# Fitting a minibinder to a cyanobacterial MMADHC protein

The surface covered here combines a strand near the N-terminus, a helix bearing both charged and hydrophobic side chains, and neighbouring loops. It belongs to methylmalonic aciduria and homocystinuria type D protein (MMADHC) from Cyanophyceae. All structures and binding outcomes below are computed predictions, not measurements.

Target: MIEKIDISIHAPTSFVTNNQKLILPDWDLPVAAVVIVLQQARFSLTNTKDCVNQEKDRLRDKFIHFGLDVVSALSDRGFLSDLIEPRTGYPLLSHPGEIAHDDVAVVKALLGFPVMIGNCSAIIHPSWGSAVYPSILISSALPLDLKPVLEKVVI

Starting 67-residue minibinder: MRVIEVDDGVYRFRADDPFIGFTRNEEDAKRAEEEKREYWEQNPSSSVTPRSYKALLAKIRRIYRRR

Structure prediction before any mutation:
């Protein structure tokens, strides 16, 4: 199977702008962009079976590897950036704040994808259904400055 | 890593690099959190800026890039 990734660059949501101090208490720069990284999973990720947890772990590692390359490239250009660790909702590099980031809510707000509500929220991707793993990168770079960096790292 | 398509901010790529799916174990995650905590404890007055976290970024990247 050829695995697909769906990357989009956005201005920050009201959740991020209204709560930045609670999510990222030590940032001196405002978040100017949110990058949504959606990875196609091999199967639906909506249960707690071991195979689902293993698939989530695989996709988390892929996101972290990719995201650290992006953060490094942005840091070299003078931008502050971080990953939201997908398991915890807390920043990977920055000091954690009082609240976790809600990746599902941000995807719903920015992309308008349906969300399946139960004991946990799950995104329904238009092409992949519930076989989707969401993750977020945040940056002080504007979307215009992010685009060439993301294109270079992805290629 | 290859980009197959870029449309409305959507990138598609083929996962043909076996190390890109490198599995992070619980020990690596715990070590990364310890490094983050220790770093900020040693630098309590530092603002989070691109300059102030470069050393931490390098340490975290090393943890996750092991094979």
């Amino acid at each position: 199977m050829i695995e697909k990734i769906d990357i989009s660059i956005h201005a920050p949501t009201s959740f991020v702008t209204n709560n930045q101090k609670l999510i990222l208490p030590d940032w001196d720069l405002p978040v100017a962009a949110v990058v949504i990284v959606l990875q196609q999973a091999r199967f639906s990720l909506t249960n707690t079976k071991d195979c689902v947890n293993q698939e989530k772990d695989r996709l988390r590692d892929k996101f972290i590897h990719f995201g650290l390359d992006v953060v490094s490239a942005l840091s070299d250009r003078g931008f502050l950036s971080d990953l939201i660790e997908p398991r915890t909702g807390y920043p990977l590099l920055s000091h954690p704040g009082e609240i976790a980031h809600d990746d599902v809510a941000v995807v719903k707000a920015l992309l308008g994808f349906p969300v399946m509500i139960g004991n946990c929220s799950a995104i329904i991707h238009p092409s992949w259904g519930s076989a989707v793993y969401p993750s977020i990168l945040i940056s002080s770079a504007l979307p215009l400055d992010l685009k060439p960096v993301l294109e270079k790292v992805v290629i | 890593m290859r980009v197959i398509e870029v449309d409305d901010g959507v990138y598609r790529f083929r996962a043909d690099d076996p190390f890109i799916g490198f599995t992070r174990n619980e020990e690596d995650a715990k070590r990364a959190e310890e490094e983050k905590r220790e770093y900020w404890e040693q630098n309590p007055s530092s603002s989070v800026t691109p300059r102030s976290y470069k050393a931490l970024l390098a340490k975290i990247r090393r943890i996750y890039r092991r094979r």

Each trial makes substitutions in the baseline, the best binder so far. The first baseline is the starting design, which cannot be placed reliably on the target.

## Trial 1

We begin with G to P at position 9, Y to K at 53, L to I at 56 and Y to F at 64. In a word, the prediction is worse. Neither design docks convincingly, so contacts cannot explain why.

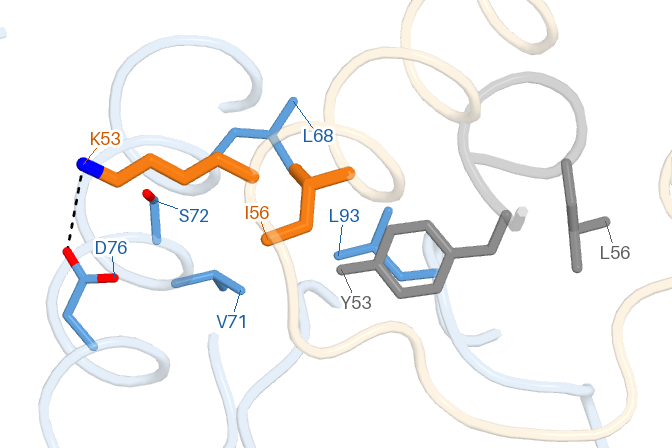
Y to K at 53 and L to I at 56, with the old binder overlaid on the new pose: old side chains gray, new ones orange, and target residues, including L68 and L93, blue. Each close-up shows one of several predicted models, with close polar atoms joined by dashes; some don't hold up in repeat predictions, and the text doesn't count them.

## Trial 2

With A to L at position 15, R to I at 24 and P to G at 44, predicted affinity stays about level. L15 pairs its backbone with target I5, and I24 lies against target D61, I64 and H65. Despite these contacts, the starting design remains the baseline.

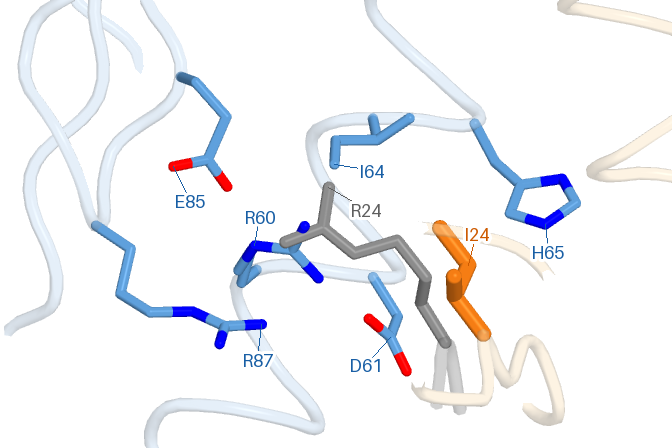
R to I at 24, with target D61, I64 and H65.

## Trial 3

After Y to E at position 11, expected affinity roughly matches the baseline. This second-strand substitution leaves the pose uncertain and is dropped.

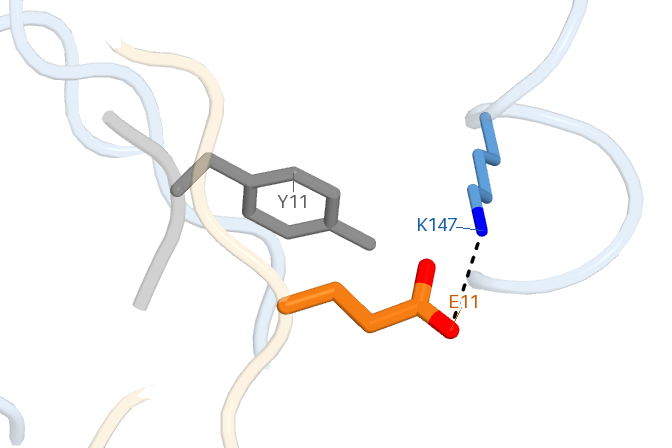
Y to E at 11, with target K147 and the old binder overlaid on the new pose.

## Trial 4

Computationally, the binder carrying A to L at position 15, I to P at 20, P to K at 50 and S to K at 52 compares favorably, becoming the baseline. L15, on the second strand, hydrogen-bonds to target I5 through the backbone and nestles against target I7 and V154. The other three make little contact. Leucine suits that hydrophobic patch, but it also appears in the neutral trial 2, so I cannot credit it alone.

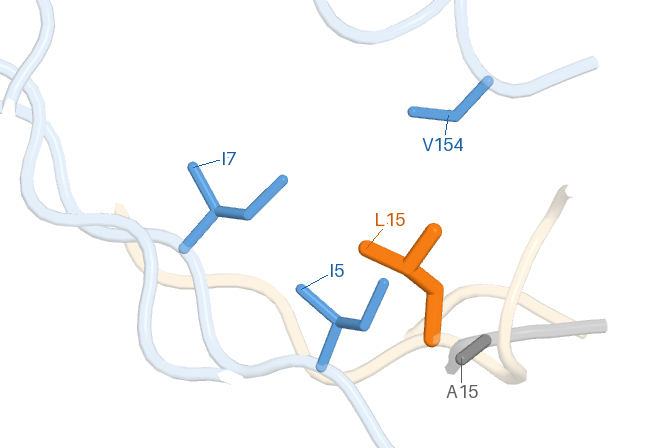
A to L at 15, with target I5, I7 and V154 and the old binder overlaid on the new pose.

## Trial 5

The sequence containing L to I at position 57 and R to Y at 65 is predicted to bind far more loosely. In the baseline's second helix, L57 contacts target V71, S72 and L93, while R65 salt-bridges to target D69. The variant loses its reliable pose. Isoleucine's branching may fit this helix poorly, though neither substitution is isolated.

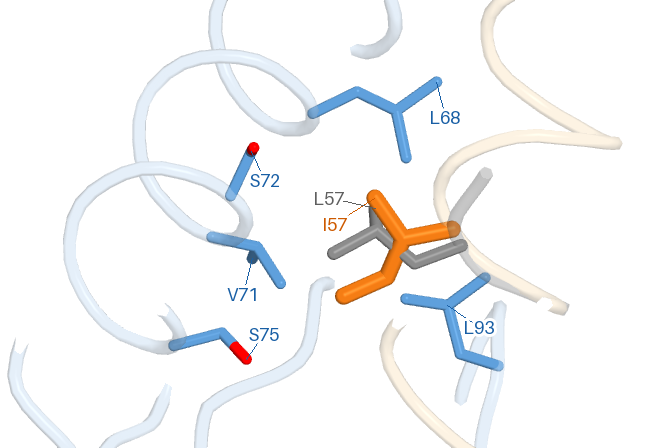
L to I at 57, with target V71, S72 and L93.

## Trial 6

For D to R at position 17, F to K at 22 and R to F at 65, my one-word summary of the prediction is better, and all three stay. Loop residue 17 gives up target E3 and K62 for a hydrogen bond to target V154's backbone, perhaps relieving repulsion from E3. Residue 22 loses its packing, while residue 65 trades its salt bridge for packing against target H65 and L68. Their contributions cannot be separated here.

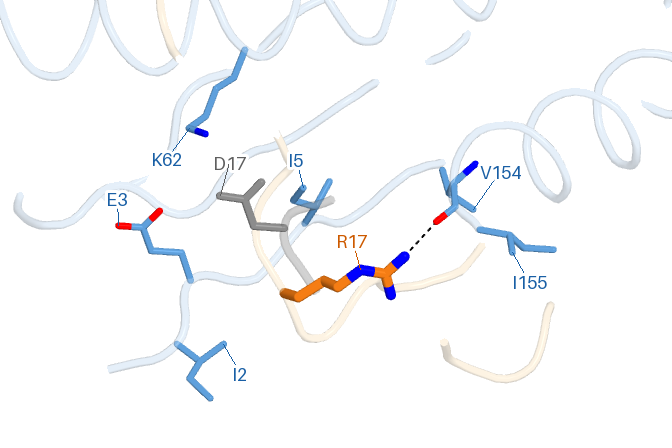
D to R at 17, with target E3, K62 and V154.

## Trial 7

With Y to N at position 53, modelled affinity stays near the baseline. This second-helix residue keeps target L80, loses L93, and swaps a hydrogen bond to target S81's backbone for one to S94. That polar contact may help offset the missing ring. Tyrosine stays.

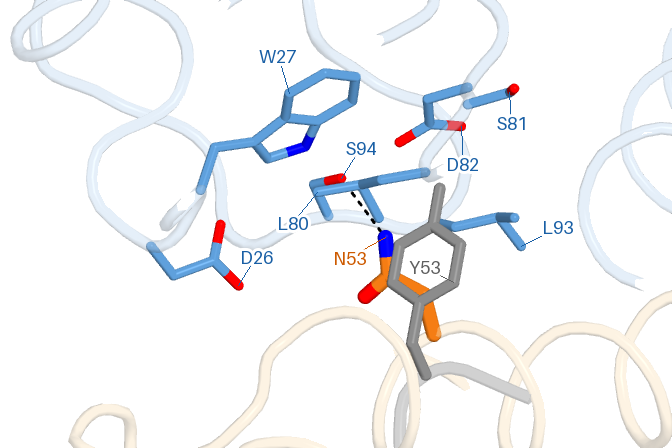
Y to N at 53, with target L80, S81, L93 and S94.

## Trial 8

After F to L at position 19, the binder shows a predicted loss of affinity. From its loop, F19 reaches target I5, V37, Q39, K62 and F66. Leucine keeps all but V37, suggesting that the larger ring fills this pocket better.

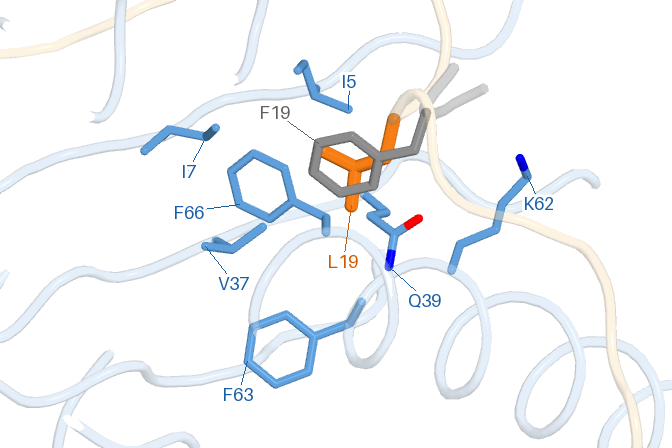
F to L at 19, with target I5, V37 and F66.

## Trial 9

The binder carrying Y to K at position 11 and L to A at 15 compares very unfavorably in the computation. Y11 pairs its backbone with target I9 and contacts target P143, L144 and K147; lysine merely grazes target I7 and S8. A15 loses its backbone bond to target I5 and its contact with V154. Both ends of the strand pairing appear to loosen.

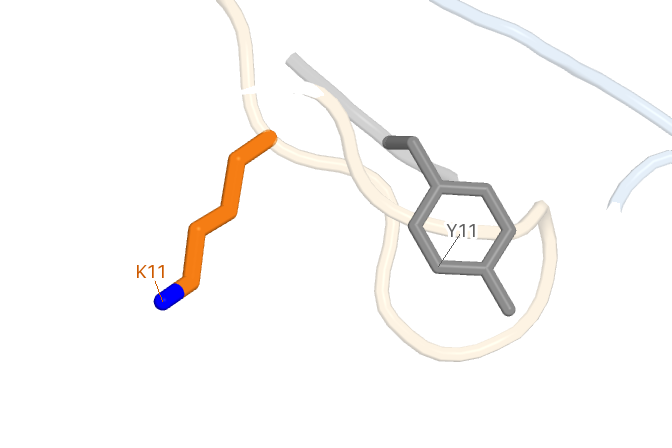
Y to K at 11, with the old binder overlaid on the new pose and no target residue near enough to draw.

## Trial 10

The sequence containing F to I at position 13 and A to D at 29 is predicted to bind more tightly and becomes the baseline. Residue 13 keeps its backbone bond to target I7, while its packing shifts from target I7, I9 and L150 to L150 and E151. In the first helix, A29 only brushes target R60, whereas D29 salt-bridges to target R60 and R87, despite nearby target D61. Either substitution could be responsible.

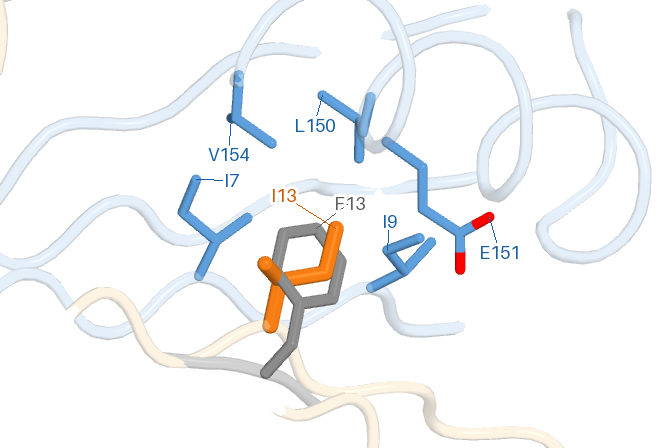
F to I at 13, with target I7, L150 and E151.

## Trial 11

Taken together, K to Y at position 22, S to K at 45 and Y to N at 53 are, in a word, neutral in the prediction. Residue 22 contacts target H65 either way, residue 45 has little contact to lose, and N53 again retains target L80. None is kept.

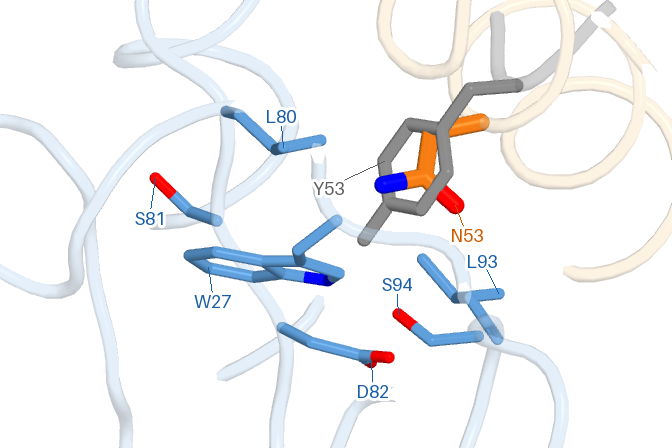
Y to N at 53, with target L80, S81 and L93.

## Trial 12

With L to I at position 15, Y to A at 53 and F to M at 65, expected affinity sinks below the baseline. Residues 15 and 65 keep their partners, but A53 loses target L93 and S81 and hardly reaches L80. I suspect alanine is too small, although this trial cannot establish that.

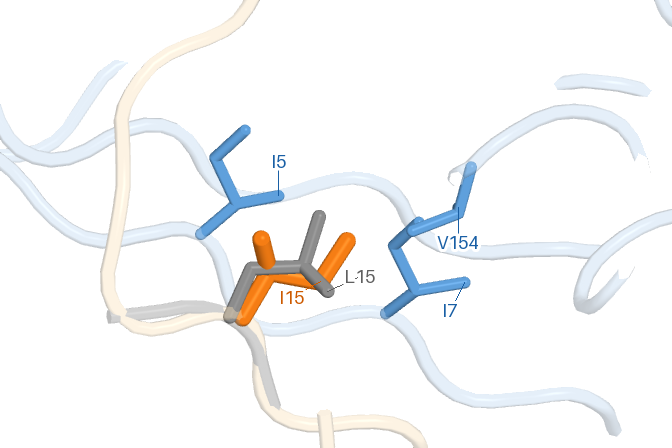
L to I at 15, with target I5, I7 and V154.

## Trial 13

After R to I at position 24, the binder gains predicted affinity, giving a new baseline. In this loop, arginine salt-bridges to target D57 and D61 but sits near the target's positive R60 and R87. Isoleucine hydrogen-bonds through its backbone to target D61 and adds packing against I64 and H65. Better packing and less repulsion plausibly outweigh the lost bridges. Context seems to matter, since trial 2 includes this substitution without a gain.

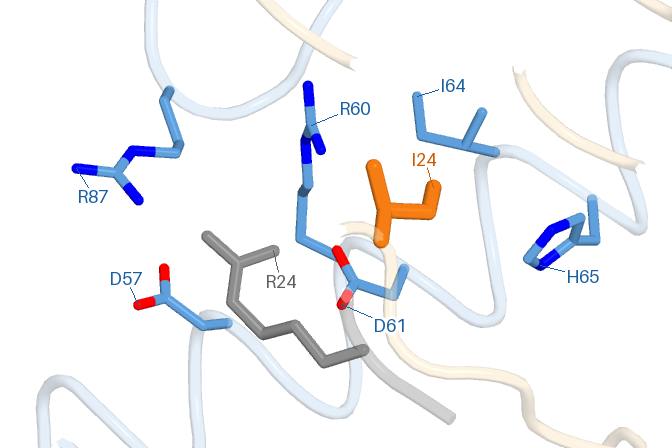
R to I at 24, with target R60, D61, I64 and H65.

## Trial 14

Computationally, the binder carrying F to R at position 65 binds comparably to the baseline. Packing against target H65 and L68 disappears, and the earlier bridge to target D69 does not return. Phenylalanine stays, though its contacts look dispensable.

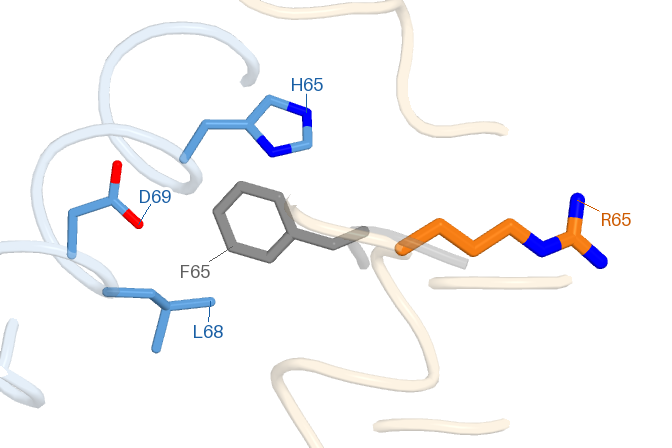
F to R at 65, with target H65, L68 and D69.

## Trial 15

The sequence containing G to E at position 21, W to Y at 40 and L to V at 56 is predicted to bind about as tightly as the baseline. Where glycine makes little contact, E21 salt-bridges to target R42, R58 and K62. Y40 keeps target L93, S94 and H95 but loses D26, and V56 retains target L93. The extra bridges bring no net gain, and the baseline stands.

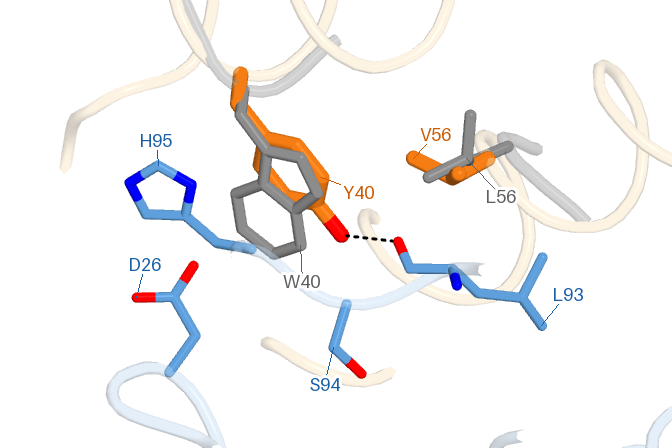
W to Y at 40 and L to V at 56, with target D26, L93, S94 and H95.

## Trial 16

For W to F at position 40, K to F at 54, I to A at 60 and Y to T at 64, the prediction is, in short, far worse. In the baseline, W40 hydrogen-bonds to target L93's backbone, K54 contacts target S75, and I60 and Y64 cover target L68. The variant has no dependable pose. Losing a hydrogen-bond donor and shrinking two packing residues could explain this, but the blame cannot be divided.

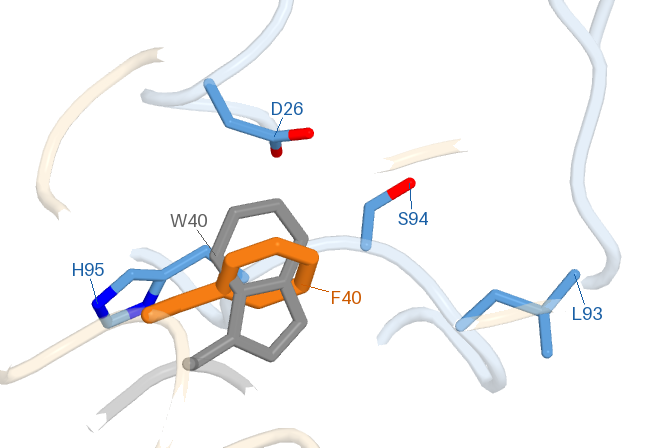
W to F at 40, with target D26, L93, S94 and H95 and the variant overlaid on the earlier pose.

## The final design

The best design comes from trial 13, with a confident modelled interface and far better predicted binding than the start. It carries the substitutions from trials 4, 6, 10 and 13.

Final sequence: MRVIEVDDGVYRIRLDRPFPGKTINEEDDKRAEEEKREYWEQNPSSSVTKRKYKALLAKIRRIYFRR

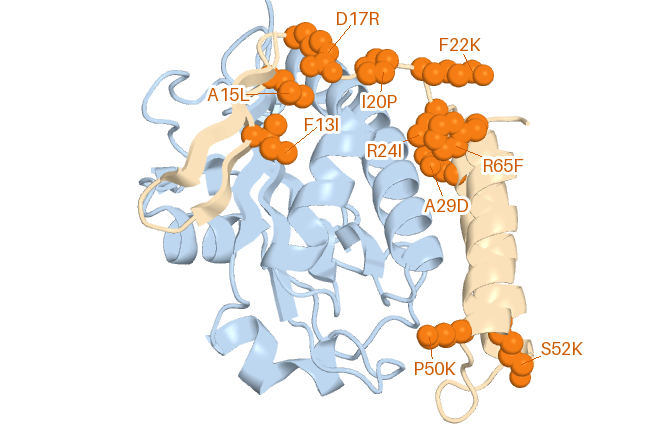
The final complex, with the target pale blue, the binder pale orange and side chains that differ from the start as orange spheres.

## What this target wants

The predictions favor a binder strand paired with target I5, I7 and I9, carrying substantial hydrophobic or aromatic side chains such as Y11, I13 and L15. The cleanest evidence lies in the following loop, where single substitutions favor phenylalanine over leucine at 19 and isoleucine over arginine at 24. An acid at binder position 29 complements target R60, though it is never tested alone.

Over target L68 and L93, the favored design keeps binder L57, I60 and Y64, plus an aromatic hydrogen-bond donor at 40. Binder positions 53 and 65 are more forgiving, accepting asparagine and arginine respectively. The predictions discourage disrupting the strand pairing or shrinking several packing residues together, and they do not reliably reward extra salt bridges.